# An antibody Fv against a helix-turn-helix protein

The starting design is an antibody Fv that sits on its helix-turn-helix target with both VH and VL in contact.

Target sequence: MYPKITLAAARVNAGLTQEEAAKLIGVSKATLQNYEAGKTVPNWEIVHRIEETYHFPIDFIFLSSNSLLAKNEKGGTTNGQPNRL

Starting Fv: VH: DVQLQESGPSLVKPSQTLSLTCSVTGDSIEDLIYSWIRKFPGNRLEYMGYVFFGEYTYYNPSLKSRISITRDTSKNQYYLDLNSVTTEDTATYYCANGMLQYWGQGTLVTVSA VL: DIVLTQSPATLSVTPGNSVSLSCRASQSVKNNLHWYQQKSHESPRLLIKYTSISVSGIPSRFSGSGSGTDFTLSINSVETEDFGMYFCQQSKEYPFTFGGGTKLEIK

Here is the predicted structure of the unmutated complex.
């Protein structure tokens, strides 16, 4: 299995700014900013669009939340991983 | 302000291993995908492969048994090893990020007896 | 592998005129099609990403359009600095592949 990275890192690997990614995913820039900051968690339909847009399976993306995605897990949080991801 | 720069020999003999280094400045490589691409005489570009966080790799099947891409995050460097080269491996070699937005300047490697 | 076919192979144009460069994919790449310029002795320069998104710092005379299998790079009012090679590249699946290029030259 791939190690987990932040949602922001997945976007950077896709070569997209937040504004560009938001347009391609079909959300507002503010909504994407909230996902990346861990303030909100995307629903399954948005997760699917993220996977298609970034070409990166969501299972390898760490999503922080107060409510868990069914299969989401916190990745390795040692070694300087941002805590708001 | 991410910059990539290739380094290594410009001449390699047939049957030897071609070894190149990509040095990255302006960002850490720790959780980013970095790729190798080459351009043959005659303007044909070929995607060679990548290395990624956790040392996961992808190699173009055309090179599968001969290619190795590795990294050293403490040096912020990526490496290409291409084994058993022939004159058909003569090309300009580029390192680039995962979505090929930032490219190194390229290094011409000639394979000749 | 996804094959990208660029046409024409060579395009001669007088500066100030507009041109369109074609890239056709052997199967759908959706919007995962990117355009590069490469001048002699330089590395490729990304112009347009994801079909139509302009890269920061690229002149507005460059634009991209298309979807699926048929894509176009348009250059309005070609300038002398625009002459060189143009490549399309798909990122729908690995290995990423490139078109054979279109050479843009002065007429």
């Amino acid at each position: 299995m791939y190690p987990k990275i932040t949602l922001a890192a997945a976007r950077v690997n896709a070569g997209l700014t937040q504004e560009e990614a938001a347009k391609l995913i079909g959300v507002s820039k503010a909504t994407l900013q909230n996902y990346e900051a861990g303030k909100t968690v995307p629903n399954w339909e948005i997760v699917h669009r993220i996977e298609e847009t970034y070409h990166f399976p969501i299972d390898f993306i760490f999503l922080s939340s107060n409510s868990l995605l069914a299969k989401n897990e916190k990745g390795g949080t040692t070694n300087g991983q941002p805590n708001r991801l | 302000d991410v910059q990539l720069q290739e380094s290594g020999p410009s001449l390699v003999k047939p049957s030897q291993t071609l070894s190149l280094t990509c040095s990255v400045t302006g960002d850490s490589i720790e959780d980013l995908i970095y790729s190798w691409i080459r351009k043959f005489p005659g303007n044909r570009l070929e995607y060679m492969g990548y290395v990624f966080f956790g040392e996961y790799t992808y190699y173009n099947p055309s090179l599968k048994s001969r290619i190795s891409i590795t990294r050293d995050t403490s040096k912020n460097q990526y490496y290409l090893d291409l084994n058993s080269v022939t004159t058909e491996d003569t090309a300009t070699y580029y390192c680039a990020n995962g979505m090929l937005q930032y490219w190194g300047q390229g290094t011409l490697v000639t394979v000749s007896a | 592998d996804i094959v990208l076919t660029q046409s024409p192979a060579t395009l001669s144009v007088t500066p100030g005129n507009s041109v369109s460069l074609s890239c056709r994919a052997s199967q759908s790449v959706k919007n995962n099609l990117h355009w590069y310029q490469q001048k002699s002795h330089e590395s490729p320069r990304l112009l347009i990403k994801y079909t139509s998104i302009s890269v920061s710092g690229i002149p507005s005379r460059f634009s991209g359009s298309g979807s699926g299998t048929d894509f176009t790079l348009s250059i309005n009012s070609v300038e002398t600095e625009d002459f060189g090679m143009y490549f399309c590249q798909q990122s729908k699946e690995y290995p990423f592949t490139f078109g054979g290029g279109t050479k843009l030259e002065i007429k």

All structures and binding effects here come from computation, with no experimental measurements behind them. Numbering runs sequentially along each chain, not by an antibody scheme. Antibody residues carry a VH or VL label, and unlabelled residues are the target's.

CDR-H1 lies against Val12 and Asn13, while the aromatic side chains of CDR-H2 cover Tyr2, Pro3, Ile5 and Phe56. CDR-H3 meets Ala14 and Gly15. The light chain spans Leu16, Glu20 and Leu24, touches His55, and forms salt bridges to Glu20 and Glu52. Each variant is built on the baseline, the best design up to that point, and compared with it.

## CDR-H1, CDR-H2 and the light-chain edge

With VH I33T + VL I53Y, computed binding goes down. VH Thr33 keeps the backbone hydrogen bond to Asn13 but loses the isoleucine's packing against it. VL Tyr53 covers Glu20 and Leu24 just as isoleucine does, so the larger ring finds no new partner. Either mutation could be responsible.

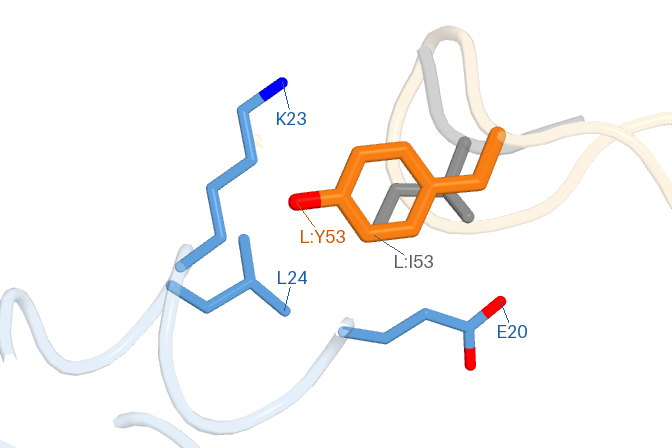
VL I53Y near Glu20, Lys23 and Leu24, with the old side chain gray, the new one orange and target residues blue. Here and below, any dashes link polar atoms that lie close in one sampled model; only those that persist from model to model count as bonds in the text.

VH L32H + VH Y56F leaves predicted binding about unchanged. VH His32 only grazes Val12 and Asn13, where leucine rests against Val12, and VH Ile33 comes away from Asn13. VH Phe56 keeps Tyr2 and Pro3 and adds Phe60, suggesting that this nonpolar patch has little need of the tyrosine hydroxyl.

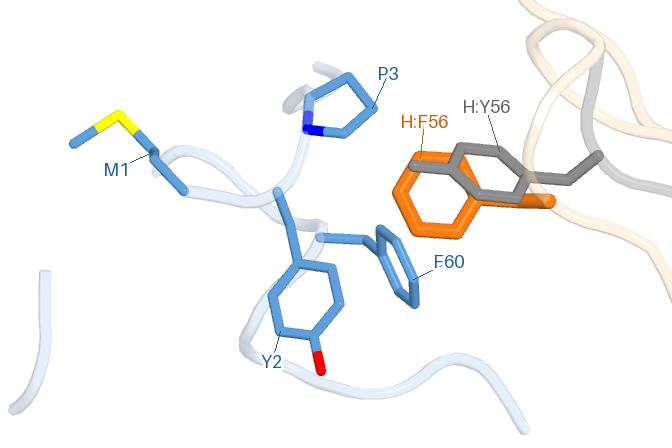
VH Y56F beside Tyr2, Pro3 and Phe60.

VH I33V + VL Y50N scores below the baseline. Valine, like threonine, keeps only the backbone bond to Asn13. VL Asn50 still touches Leu24 but gives up the tyrosine's contact with Leu16 and its hydrogen bond to the Ala14 backbone, probably for lack of reach. A new contact between VH Met99 and His55 does not make up the difference.

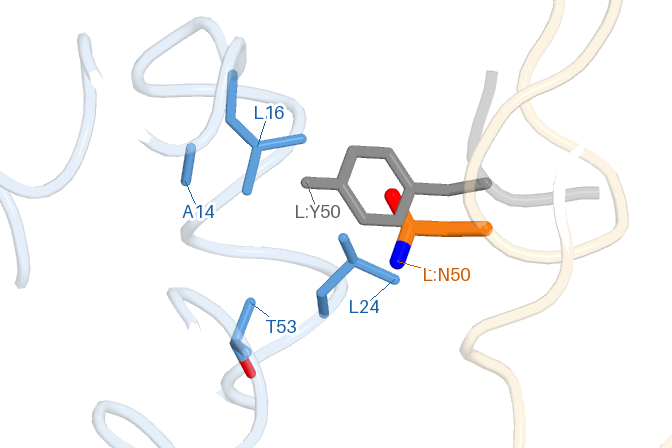
VL Y50N among Ala14, Leu16, Leu24 and Thr53.

Predicted binding is reduced for VH I33Y + VH F52H. The variant cannot be placed reliably on the target, so its contacts offer no explanation. Tyrosine may crowd the space near Asn13, or histidine may be too polar to replace phenylalanine against Ile5 and Phe56.

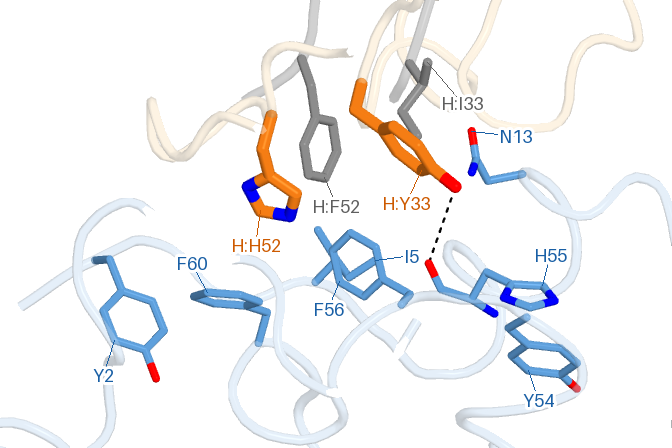
VH I33Y + VH F52H, with Ile5, Asn13 and Phe56 among the target residues shown.

VH Y56H + VL K92R scores about level with the baseline. VH His56 trades Tyr2 and Pro3 for Phe60. VL Arg92 gains a backbone hydrogen bond with His55, which the lysine only brushes. These changes may offset one another, or each may matter little.

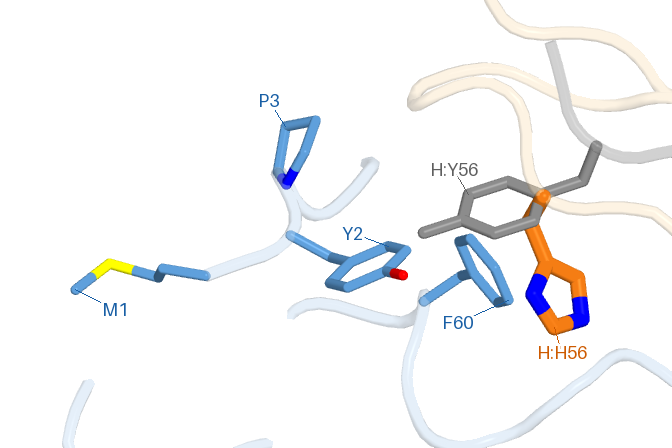
VH Y56H near Tyr2, Pro3 and Phe60.

VH Y50I + VL K49Y is predicted to bind far more weakly. No dependable pose emerges. VH Tyr50 has no steady target contact in the baseline, though it could support neighbouring loops. The framework residue VL Lys49 pairs with Glu20 and hydrogen-bonds to the Gly15 backbone. Tyrosine cannot form that salt bridge, which is a plausible cause of the drop.

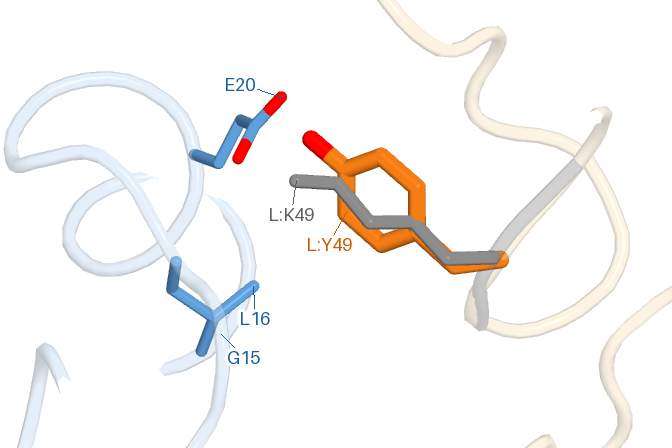
VL K49Y beside Gly15, Leu16 and Glu20, with the variant laid onto the earlier design's pose.

## CDR-H3 and the contacts around it

With VH L32H + VH G98R, computed binding goes up sharply, and both mutations enter the baseline. VH Gly98 makes no lasting contact, whereas arginine lies against Asn13, His55 and Phe56 and hydrogen-bonds to the backbones of Tyr54 and His55. Its long stem and guanidinium tip suit a site offering both packing surface and backbone carbonyls.

VH His32 simply takes over leucine's contact with Val12. It also appeared in an earlier neutral variant, so arginine is the likelier source of the gain, although it is not tested alone. VH Ile33 again loses its packing on Asn13, so that contact seems dispensable.

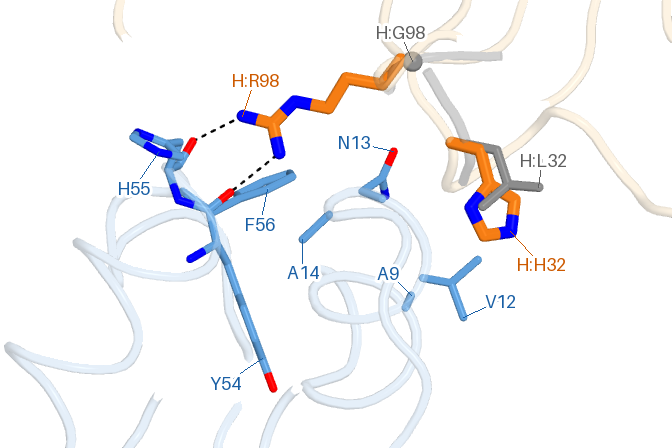
VH L32H + VH G98R near Val12, Asn13, Tyr54, His55 and Phe56.

VL K49E + VL Y50W is predicted to diminish binding greatly. The pose is too uncertain for its contacts to be read. Glutamate would put a negative charge near Glu20, and tryptophan lacks the hydroxyl that presumably bonds to the Ala14 backbone. The result fits the earlier replacements at both positions without separating their effects.

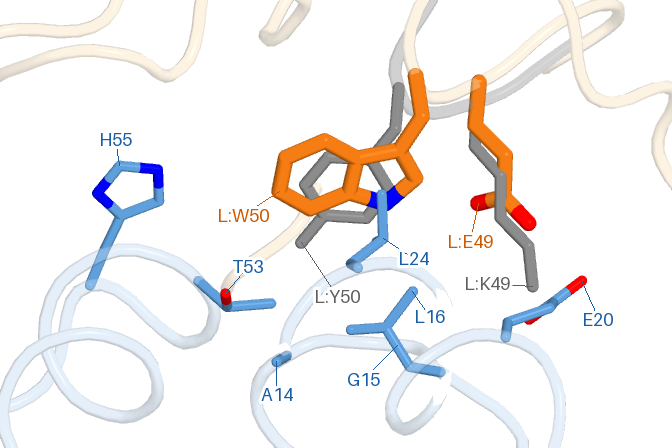
VL K49E + VL Y50W with Ala14, Gly15, Leu16, Glu20 and Leu24.

VH D31L + VH Y56N scores far below the baseline. VH Leu31 preserves the aspartate's contact with Ile5 and its backbone bond to Asn13. VH Asn56, however, hardly reaches Phe60, which the tyrosine rests against, so the missing ring is a reasonable suspect. Contacts with Val12, Asn13 and Ala14 also fall away elsewhere, while VL Ser91 gains a bond to His55.

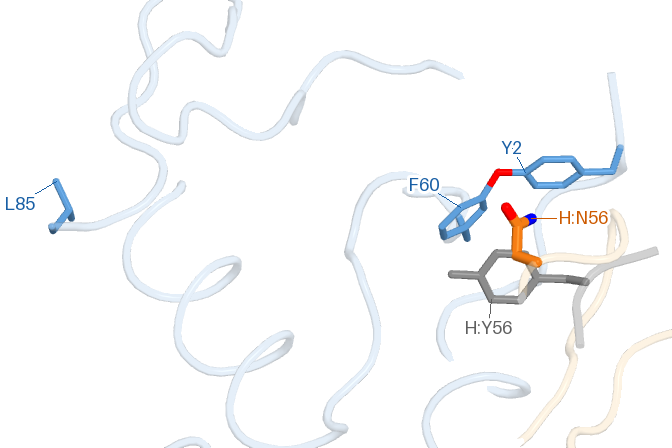
VH Y56N near Tyr2, Phe60 and Leu85.

Predicted binding is strongly reduced by VH R98S + VH Q101L. VH Ser98 hydrogen-bonds to Asn13 but loses the arginine's hold on Tyr54, His55 and Phe56. VH Leu101 cannot make glutamine's side-chain bond to the Gly15 backbone and scarcely meets that residue. The Fv shifts, and new light-chain bonds to Thr53 and His55 do not compensate. Long polar side chains appear to suit these positions.

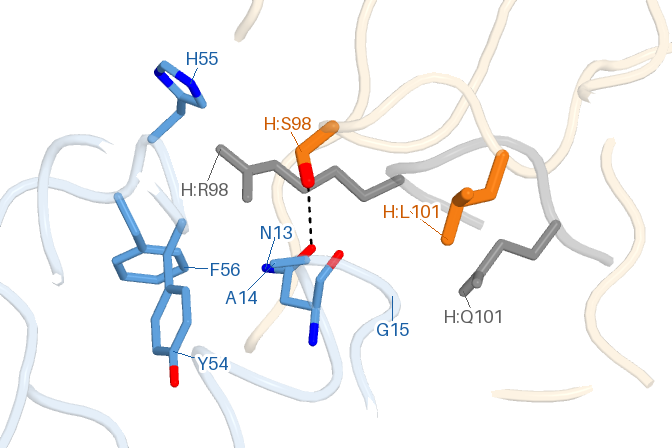
VH R98S + VH Q101L with Asn13, Gly15, Tyr54, His55 and Phe56.

## The Pro3 patch and the target's tail

VH D31V + VH F53I is predicted to bind more tightly, and the pair is carried forward. VH Val31 retains Ile5 and the backbone bond to Asn13 and adds Ala9, placing a small hydrophobe on a nonpolar surface in place of a charge. Leucine here made no such contact with Ala9. VH Ile53 keeps Pro3 but gives up the phenylalanine's contact with Ile5.

Elsewhere, VH Arg98 gains a bond to the Asn13 backbone, VH Met99 reaches Gly15, and VH Tyr56 meets Asn83 in the target's C-terminal tail. The improvement belongs to the pair, since neither mutation is tried alone.

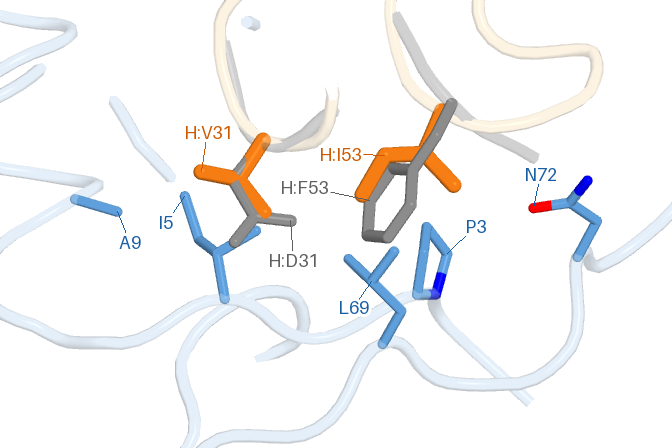
VH D31V + VH F53I near Pro3, Ile5 and Ala9, with the old binder laid onto the new pose.

For VH G54E + VH T57G, computed binding goes down steeply. VH Glu54 just skims Leu85, where glycine has no steady contact. VH Gly57 turns threonine's glancing contact with Asn83 into a backbone-to-backbone hydrogen bond. The pose moves and picks up other tail contacts, but VH Val31 leaves Ile5 and Ala9, and VH Ile33 leaves Leu85. Moving a glycine may reshape CDR-H2 at the expense of that packing.

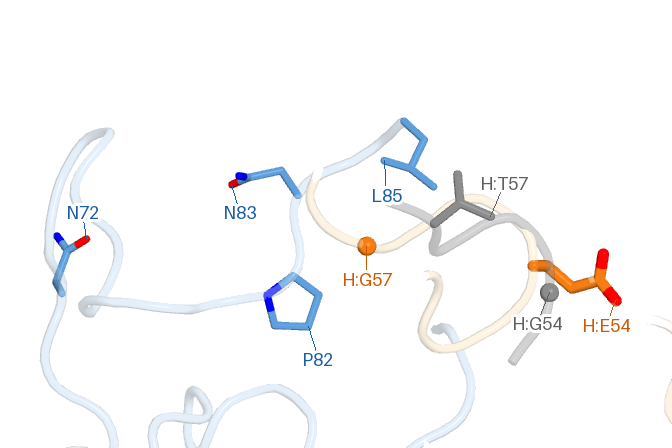
VH G54E + VH T57G beside Pro82, Asn83 and Leu85.

VH I33T + VH I53K is predicted to bind much more weakly. VH Thr33 still hydrogen-bonds to Asn13 but lacks isoleucine's packing on Leu85. VH Lys53 stays on Pro3 and adds a bond to the Lys4 backbone. As the pose shifts, VH Tyr50 and VH Phe52 also lose Leu85, and VH Tyr56 loses Asn83. The new polar contacts seem a poor exchange for hydrophobic cover of the tail.

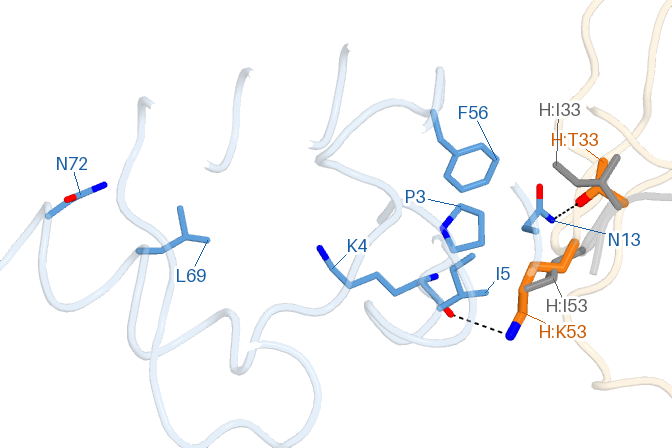
VH I33T + VH I53K with Pro3, Lys4, Ile5 and Asn13.

Predicted binding is essentially unchanged with VH E55D + VH Y56F. Neither acidic side chain at VH position 55 holds a target contact. VH Phe56 keeps Pro3 and Phe60 and exchanges Asn83 for Tyr2, so the hydroxyl again looks optional. Lost packing on Gly15 and His55 elsewhere has no evident net cost.

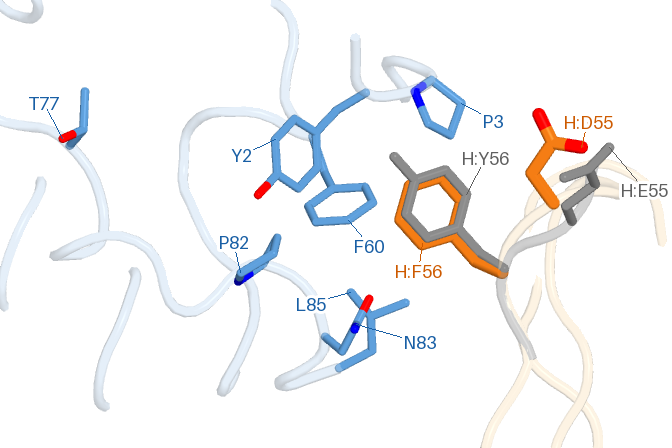
VH E55D + VH Y56F near Tyr2, Pro3, Phe60 and Asn83.

VH F52T + VL I53F scores far below the baseline. VH Phe52 bridges Ile5, Phe56 and Leu85, and threonine holds none of them. The Fv repositions, with its neighbours losing Leu85 and Pro3. VL Phe53 adds Leu16 to the isoleucine's contacts with Glu20 and Leu24, so the missing heavy-chain ring is the more likely cause.

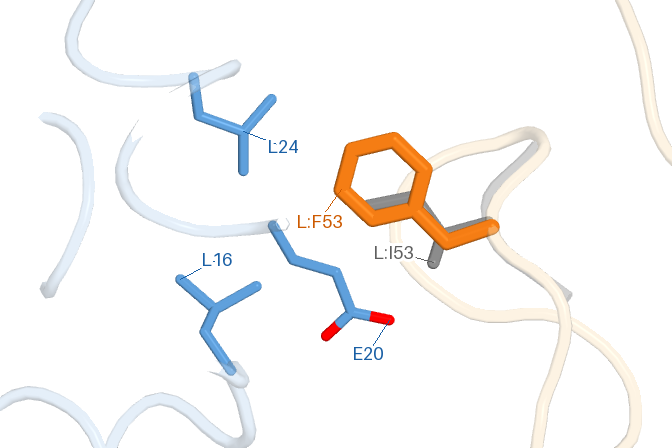
VL I53F against Leu16, Glu20 and Leu24.

VH E30R + VH Y56M is predicted to diminish binding. VH Glu30 only brushes Leu69, and arginine finds no stable partner. VH Met56 keeps Phe60 but loses Pro3 and Asn83, while VH Ile33 lets go of Leu85 and VH Arg98 loses its bond to the Asn13 backbone. A flexible chain may cover this patch less well than a ring, though the charge reversal could also contribute.

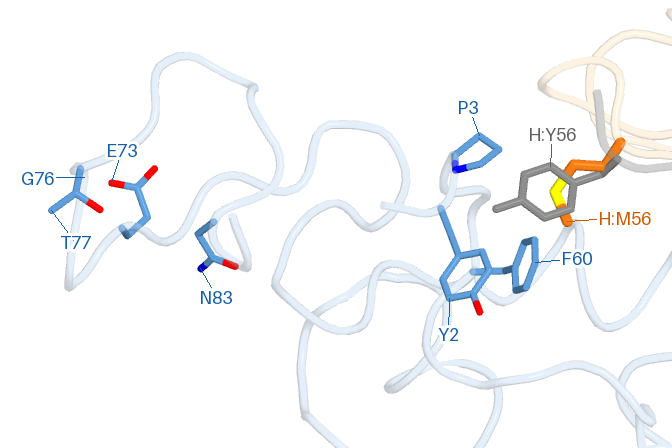
VH Y56M near Pro3, Phe60 and Asn83.

## The interface as a whole

The best design carries VH D31V + VH L32H + VH F53I + VH G98R, with VL unchanged. It is predicted to bind far more tightly than the starting Fv, and its modelled interface is confident.

Final Fv: VH: DVQLQESGPSLVKPSQTLSLTCSVTGDSIEVHIYSWIRKFPGNRLEYMGYVFIGEYTYYNPSLKSRISITRDTSKNQYYLDLNSVTTEDTATYYCANRMLQYWGQGTLVTVSA VL: DIVLTQSPATLSVTPGNSVSLSCRASQSVKNNLHWYQQKSHESPRLLIKYTSISVSGIPSRFSGSGSGTDFTLSINSVETEDFGMYFCQQSKEYPFTFGGGTKLEIK

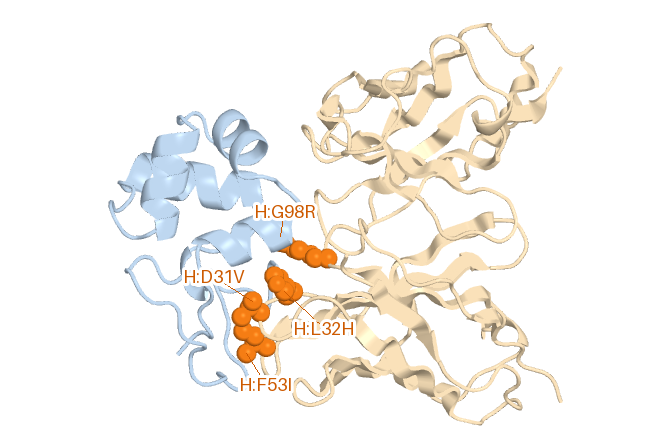
The final complex, with the target pale blue, the binder pale orange and side chains that differ from the start as orange spheres.

Because the mutations come in pairs, preferences at single positions remain inferences. At the centre, the predictions favor VH Arg98, long enough to hydrogen-bond to the backbones of Asn13, Tyr54, His55 and Leu85, with VH Gln101 bonding to Gly15.

Beside this polar core, they favor hydrophobic packing: a compact VH Val31 on Ile5 and Ala9, VH Ile53 on Pro3, VH Ile33 on Leu85, and VH Phe52 across Ile5, Phe56 and Leu85. VH position 56 does best with an aromatic ring near Phe60, whether tyrosine, phenylalanine or histidine. On the light chain, they favor the positive charge of VL Lys49 opposite Glu20, and VL Tyr50 reaching Ala14 and Leu16.

The changes to avoid are those that remove the VL Lys49 charge, shorten VH Arg98, put polar side chains into the hydrophobic cluster, or move the CDR-H2 glycine. Larger rings at VL position 53 show no benefit in the pairs tried, and extra hydrogen bonds do not rescue predicted binding when the surrounding packing is lost.